Target, a flavin reductase family protein from Hyphomicrobiales: MSEEIKDQFRQAMRRLASTVTIVTTRNKGVIAGMTASAVTSLSMAPPSLLVCVNKTAGLHPSISSTDYFCVNILRHGQDEISNAFAGKLTADQRFAVGSWGHEKSVPYLRDAQAAIFCKRATVYEHGTHSIIVGEAVELMLGHPITPLVHVDGRYSAVAPSFQG

Starting minibinder, 64 residues: MTEAERIFALYKKAMSANSRNGLPADPEGARAELRKQYGVTLSDAELKAVSDRYDDFFDEAFLN

The two are predicted to dock like this:
Amino acid sequence: MSEEIKDQFRQAMRRLASTVTIVTTRNKGVIAGMTASAVTSLSMAPPSLLVCVNKTAGLHPSISSTDYFCVNILRHGQDEISNAFAGKLTADQRFAVGSWGHEKSVPYLRDAQAAIFCKRATVYEHGTHSIIVGEAVELMLGHPITPLVHVDGRYSAVAPSFQG
Amino acid sequence: MTEAERIFALYKKAMSANSRNGLPADPEGARAELRKQYGVTLSDAELKAVSDRYDDFFDEAFLN
Repeated sequence: MSEEIKDQFRQAMRRLASTVTIVTTRNKGVIAGMTASAVTSLSMAPPSLLVCVNKTAGLHPSISSTDYFCVNILRHGQDEISNAFAGKLTADQRFAVGSWGHEKSVPYLRDAQAAIFCKRATVYEHGTHSIIVGEAVELMLGHPITPLVHVDGRYSAVAPSFQG
Repeated sequence: MTEAERIFALYKKAMSANSRNGLPADPEGARAELRKQYGVTLSDAELKAVSDRYDDFFDEAFLN
């Protein structure tokens, strides 16, 4: 019964289209980053978001204890960067893919769809994951808006609007 | 790296390339791209193995 619900839930979540991000931080001089899509806006007062991070993820110790992190919204065409940060590469190998800068000592992707620098606020726990609230303190916005999408186990893009 | 790891790495590249280029980003599309771009020919069994591994990779990255 619980295994059947797990499988149905997996299938349901493959229908949920989401924007691919890379969450990055630096803790005690060590950079870390992880591909994630469990990111959503939370509030405008103050401007804030949340990120869900598995407690066993390599990023978790860093993001749980550092002051700042960055949410890097990827563009269509940045699939290989997403793959690098989702796989088994070391931090040095991950950050060799893509063009990375630093702001407040935190890595950010120079040509991202957006880079959202956050001050870590409240951390909540549920099951295997932490929910990490971040308050936006600096942003870099890329143009035009063409984000990398994940749906049904595949990368995708936002379809163009009707061209009149 | 092992041949299996090499094939998985190329499969990920093929899936990404097909997605970027508006080509079929599915197992058969990736098999075609592997043959065309890298000279790699996968049997049906090899394709199933690497595509199952790719699905697990994505589920781990985006569901866990």

The site combined a strand surface around the target's Thr35, His150, Arg154 and Tyr155, a helical stretch from Asp79 to Ala86, and a basic patch at Arg10 and Arg14. The binder's first helix lay against target Asp79, while its third presented Phe57, Phe58 and Phe62, along with Asp55 and Asp59 facing the arginines. All structures and outcomes here are computational predictions, and none has been measured in an experiment.

The first mutant, Phe58Met in the third helix, was expected to help. The ring had rested on target His150, Gly153, Arg154 and Tyr155, and methionine kept all but His150. A flexible chain may fit this surface more comfortably, though the contacts alone did not explain the gain, since the binder's Ser16 and Ser19 also lost hydrogen bonds. Met58 entered the working design.

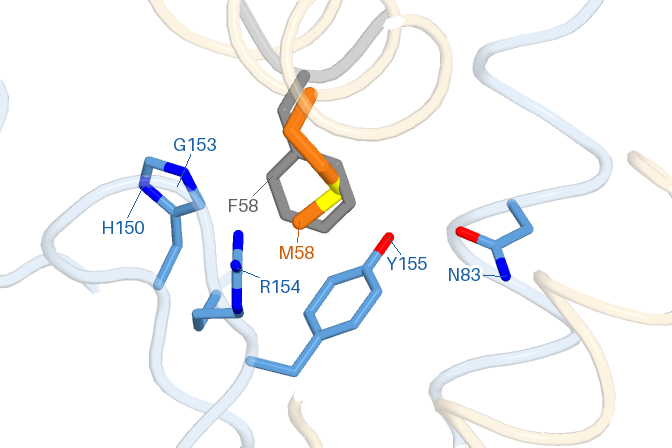
Phe58Met beside target His150, Gly153, Arg154 and Tyr155, with the old side chain gray, the new one orange and target residues blue. Here and below, any dashes link polar atoms that lie close in one sampled model; the text goes by what most predictions agree on, which may be fewer bonds.

Lys13Gln in the first helix, together with Phe57Val in the third, was expected to hurt badly. Lys13 had only grazed target Glu80, whereas Phe57 had covered target Asn83 and Ala86. Neither replacement held a steady contact. Losing the broad ring seemed the likelier cause, but the two changes were not separated.

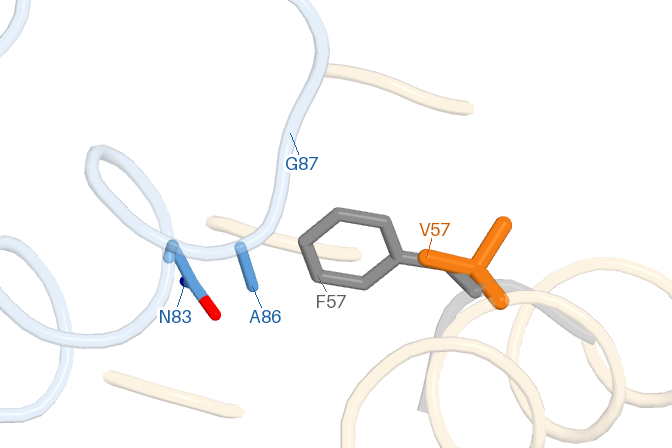
Phe57Val with target Asn83, Ala86 and Gly87.

Met58Val was expected to hurt. Valine retained target Gly153 but no longer reached Arg154 or Tyr155, and the binder's Met15 and Asp55 lost their hold on Arg154 too. A short, branched side chain apparently could not span this surface.

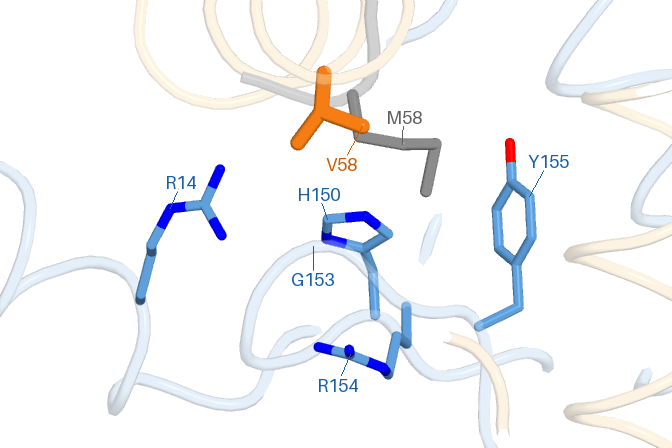
Met58Val with target His150, Gly153, Arg154 and Tyr155.

The models also expected Tyr54Glu, in the third helix, to hurt. Tyrosine had only brushed target Gly153, Arg154 and Tyr155, and glutamate made no lasting contact, despite the arginine nearby. Binder Met15 and Asp55 again let go of Arg154, suggesting that the ring helped organize its neighbors.

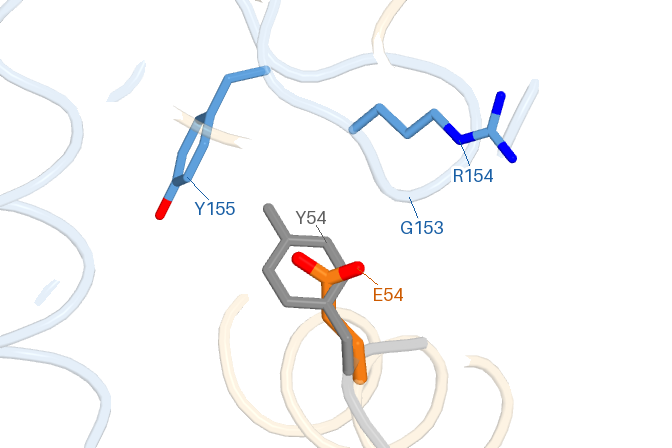
Tyr54Glu near target Gly153, Arg154 and Tyr155.

Combining Asp55Thr with Met58Phe, a return to the original ring, was expected to hurt. Phenylalanine regained target His150, but neutral threonine gave up the salt bridge to target Arg154 and merely skimmed Arg14. Phenylalanine had already fared worse than methionine, so the missing bridge could not take all the blame.

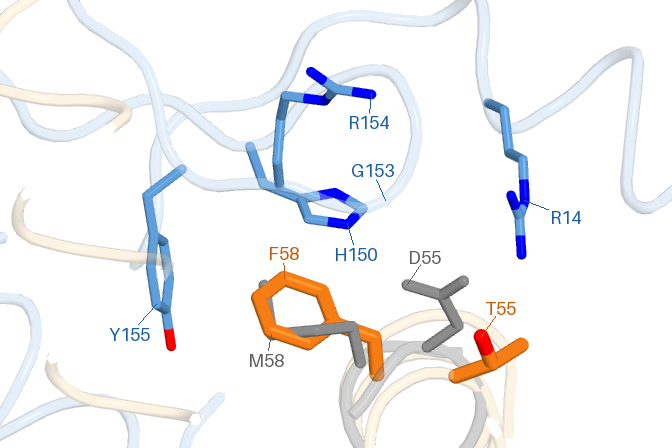
Met58Phe and Asp55Thr with target Arg14, His150, Arg154 and Tyr155.

Ala61Tyr, near the end of the third helix, was expected to hurt severely. Alanine had sat lightly against target Thr35 and Ala86, while tyrosine pressed on Ala86 and hydrogen bonded to its backbone. The added contacts did not account for the result, though a large ring may be hard to accommodate here.

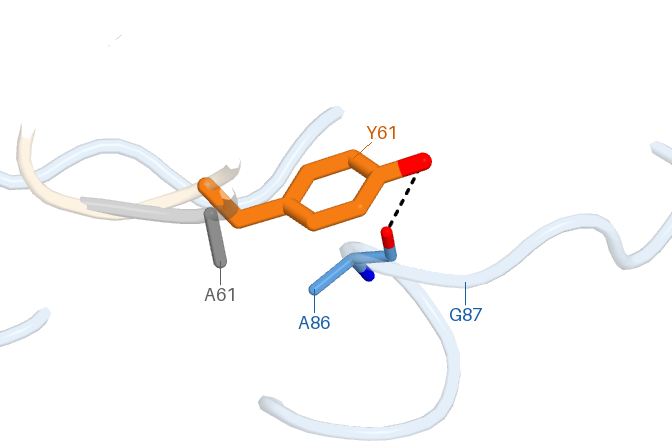
Ala61Tyr beside target Ala86 and Gly87.

Ser19Lys with Asp59Gln was expected to make little difference. In the first helix, lysine traded serine's faint contacts with target His76, Asp79 and Tyr155 for packing on Ser156. In the third, glutamine lost the salt bridge to target Arg14 but leaned on Arg10. Either both changes were mild or they offset each other, and neither was kept.

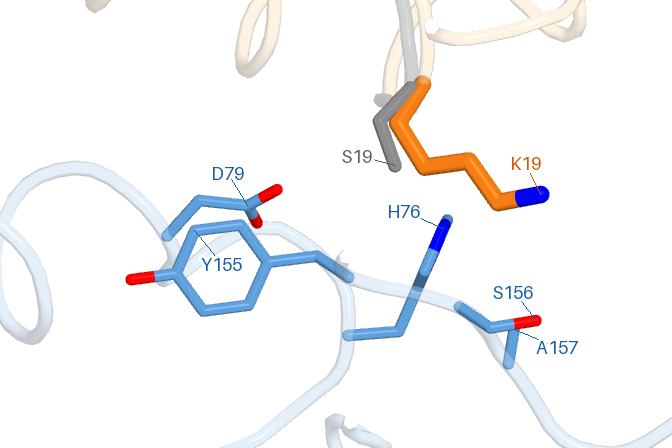
Ser19Lys with target His76, Asp79, Tyr155 and Ser156.

In the first helix, Ser16Asp was expected to hurt. Like serine, aspartate lay against target Asp79, and it added a hydrogen bond to target Asn83. However, it brought two negative charges close together, and their repulsion probably outweighed the new bond.

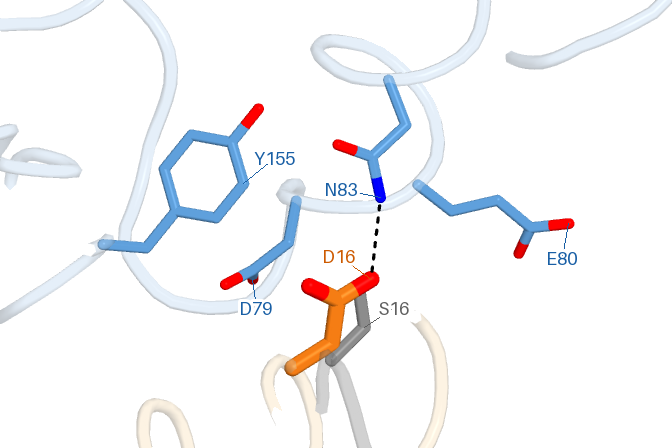
Ser16Asp with target Asp79, Glu80 and Asn83.

Met58Ile was expected to hurt as well. Isoleucine touched target His150 and Gly153 but, like valine, missed Arg154 and Tyr155. Being hydrophobic seemed insufficient here, as both residues that branch next to the backbone lost the same partners.

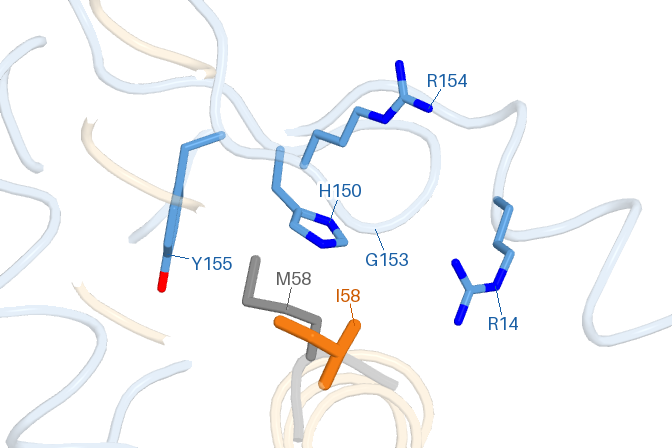
Met58Ile with target His150, Gly153, Arg154 and Tyr155.

Adding a hydroxyl in the third helix through Phe62Tyr was expected to hurt. The ring stayed against target Val20, Thr35, Ser37, His150 and Tyr155 and gained a hydrogen bond to Ser82. The contacts showed no obvious fault, but stripping water from a hydroxyl in this pocket may cost more than the bond repays.

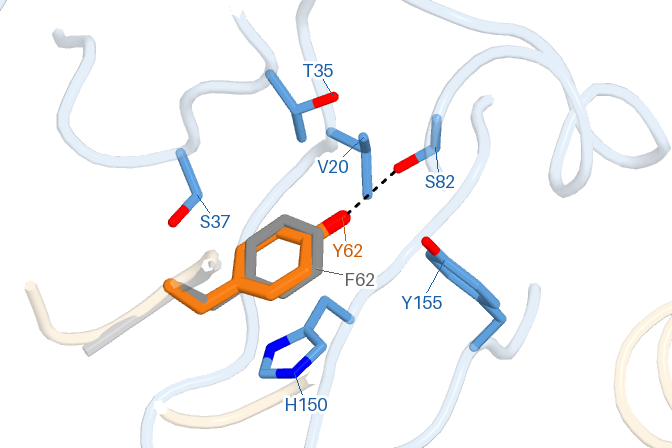
Phe62Tyr among target Val20, Thr35, Ser37, Ser82, His150 and Tyr155.

Ala61Pro was expected to hurt a great deal. Proline sat more firmly on target Ala86 than alanine had, but the neighboring binder Phe62 lost target Tyr155. Proline lacks the backbone hydrogen that a helix needs and may have distorted this turn. Together with the tyrosine result, this suggested a position with little tolerance for altered shape.

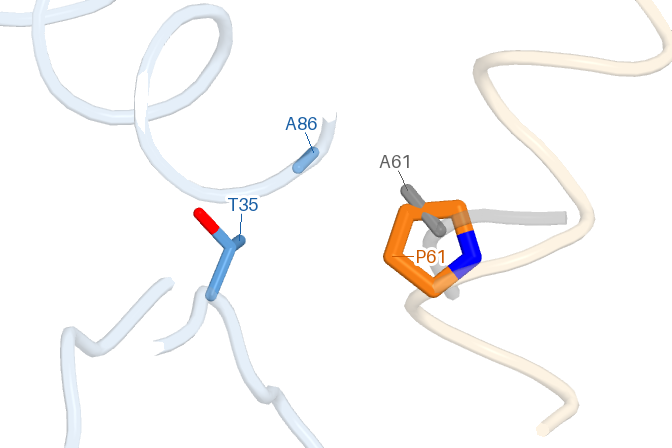
Ala61Pro with target Thr35 and Ala86.

Two changes in the third helix, Phe57Leu and Leu63Val, were together expected to hurt badly. Leu57 kept target Ala86 but lost Asn83, while Val63 kept target Met13 and added Arg10. Binder Asp55 and Met58 both lost target Arg154. The smaller side chains may have let the helix shift, though neither change was tested alone.

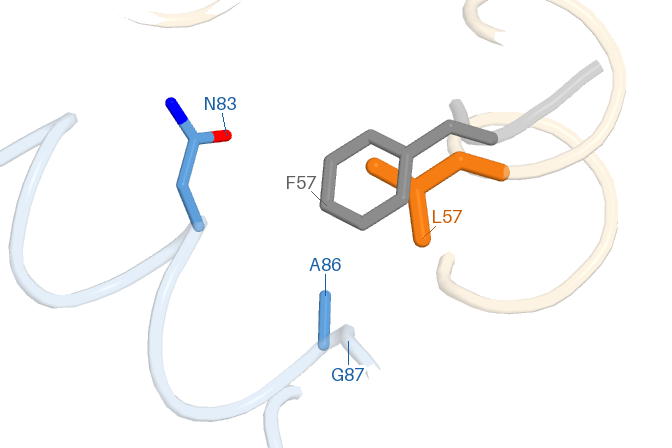
Phe57Leu with target Asn83, Ala86 and Gly87.

Ser16Ala with Ala25Val was expected to help. Ala16 stayed against target Asp79 without adding charge, and alanine generally suits a helix. In the loop after that helix, Val25 turned a glancing contact with target Arg154 into packing and a backbone hydrogen bond. Binder Ser19 also gained a hydrogen bond to Asp79. The credit could not be divided, and both changes joined Met58 in the working design.

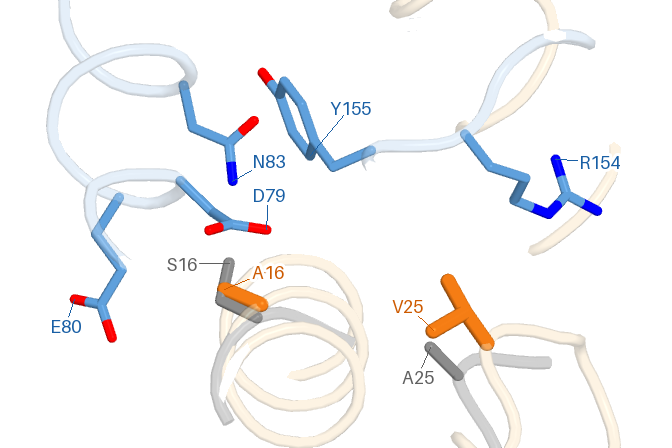
Ser16Ala and Ala25Val with target Asp79, Asn83 and Arg154.

Lys12Gln, in the first helix, was expected to leave binding about the same. Both side chains only grazed target Asn83, so the charge seemed to matter little at this edge of the interface. Lys12 stayed.

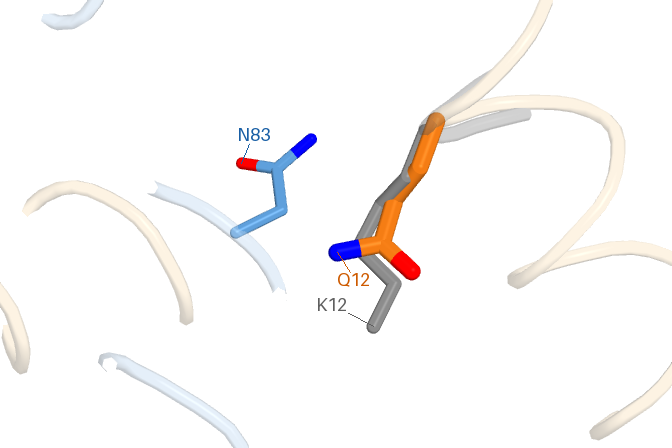
Lys12Gln near target Asn83.

Arg20Ser in the first helix, paired with Asp26Pro in the following loop, was expected to hurt. Arginine had rested on target Gly77 and formed a salt bridge with Glu80, while Asp26 had brushed target Arg154. Neither replacement kept a steady contact. New backbone hydrogen bonds from binder Gly22 to target His76 and Ser156 apparently did not compensate.

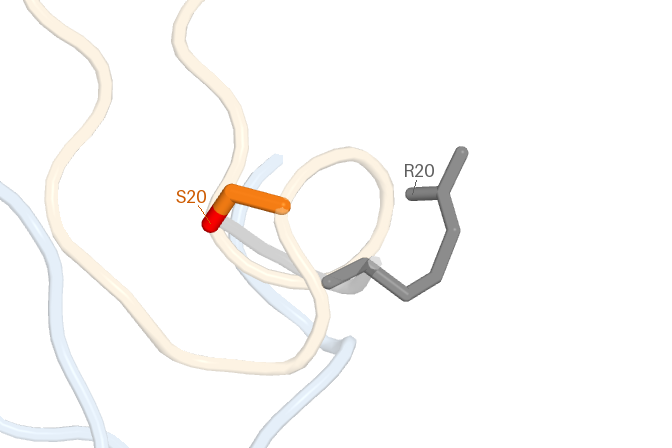
Arg20Ser, with the old binder laid onto the new pose and no target residue close enough to draw.

Asp55Asn combined with Phe62Leu was expected to hurt sharply. Asparagine lost the salt bridge to target Arg154 and only skimmed Arg14. Leucine kept much of the pocket and made a backbone hydrogen bond to target Ser37, but lost Tyr155. The binder's Asn64 also lost its backbone bond to target His129. The missing charge, the missing ring or both could have been responsible.

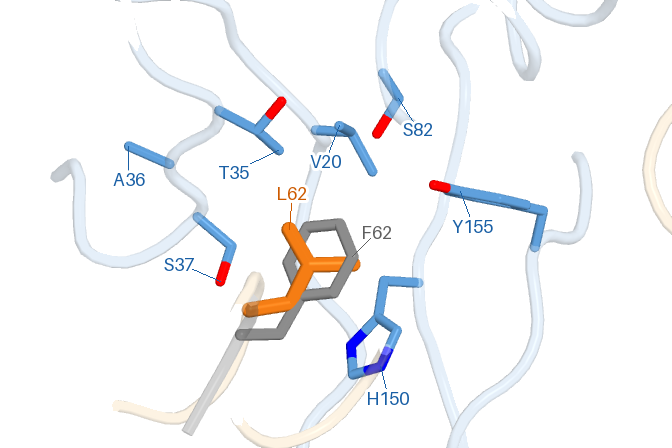
Phe62Leu among target Val20, Thr35, Ser37, His150 and Tyr155.

For Lys12Met, the expected effect was essentially neutral. Methionine packed against target Asn83 where lysine had hardly touched it, and binder Ala16 and Phe57 picked up target Glu80 and Gly87, respectively. The extra contact brought no clear benefit, so lysine remained.

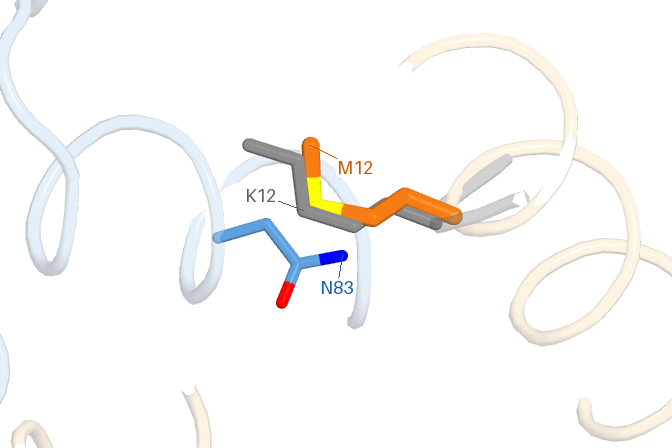
Lys12Met near target Asn83.

Arg20Met with Phe57Asn was expected to hurt greatly. Methionine preserved the packing on target Gly77 but could not form the salt bridge to Glu80. The small, polar Asn57 lost both target Asn83 and Ala86. Each mutant that replaced Phe57 had now fared very poorly, although always alongside a second change.

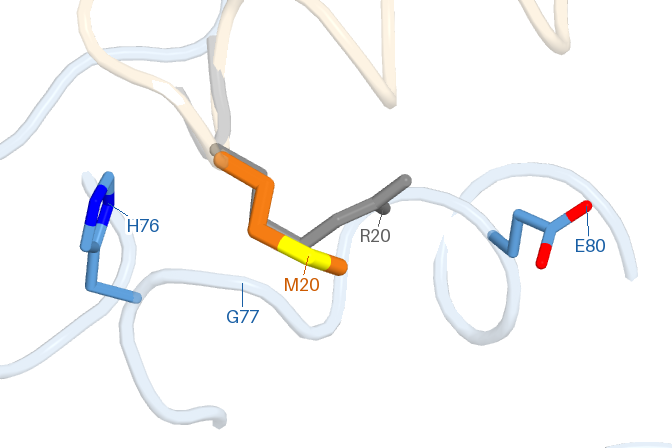
Arg20Met with target His76, Gly77 and Glu80.

Ser19Asn was expected to help. Serine had hydrogen bonded to target Asp79 and, through its own backbone, to target His76. Asparagine kept the Asp79 bond, added one to the backbone of target Ser156, and packed against Asp79, Tyr155 and Ser156, while binder Arg20 took over the backbone bond to His76. The longer amide seemed well sized to bridge the two sides of the site, and it was kept.

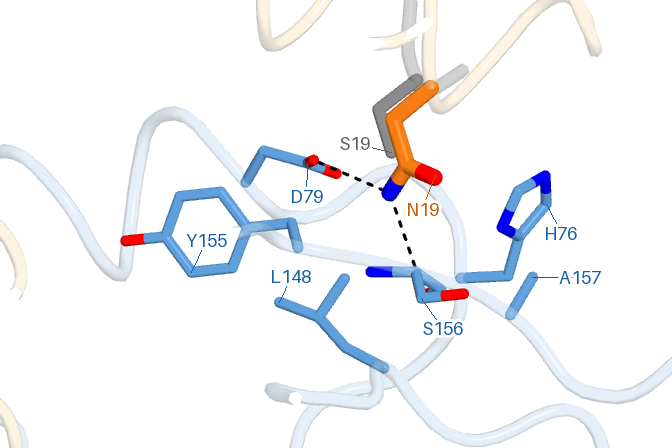
Ser19Asn with target His76, Asp79, Tyr155 and Ser156.

The best design overall carried Ser16Ala, Ser19Asn, Ala25Val and Phe58Met. It was predicted to bind far better than the starting minibinder, and its interface was modeled with confidence.

Final sequence: MTEAERIFALYKKAMAANNRNGLPVDPEGARAELRKQYGVTLSDAELKAVSDRYDDFMDEAFLN

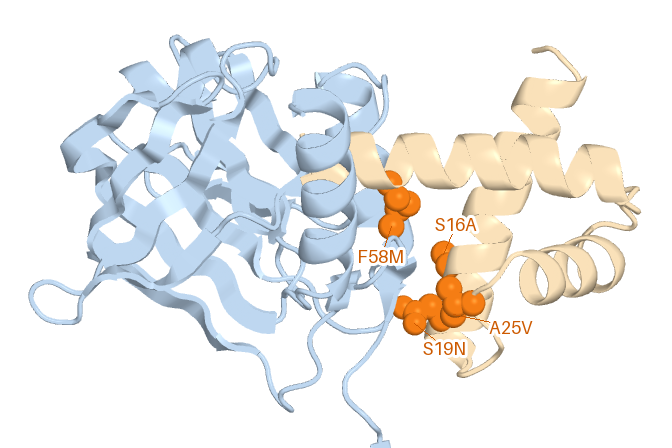
The whole final complex, with the target pale blue, the binder pale orange and the side chains that differ from the start as orange spheres.

For this target, the predictions favored a hydrophobic face on the binder's third helix. That meant phenylalanine at 62 in the pocket around target Val20, His150 and Tyr155, a long, flexible methionine at 58 reaching target Arg154 and Tyr155, and probably phenylalanine at 57 over target Asn83 and Ala86. Target Arg154 was a hub, also met by binder Met15, Val25 and the charge of Asp55, with Tyr54 apparently in support.

On the first helix, the predictions favored a small, uncharged residue at 16 beside target Asp79 and asparagine at 19 to link Asp79 with target Ser156. Arg20 looked worth keeping near this acidic stretch, though the evidence for it, as for Asp55 and Phe57, came only from paired changes. In the final model, binder Lys13 and Asp59 formed salt bridges with target Glu80 and Arg14, respectively. Position 12 tolerated both substitutions tried.

The predictions argued against negative charge at binder positions 16 and 54, valine or isoleucine at 58, tyrosine or proline in place of Ala61, and a hydroxyl on the ring at 62. Several of those changes added a hydrogen bond and still fared worse, which suggested that a new bond paid off only when the side chain's size and charge also suited its surroundings.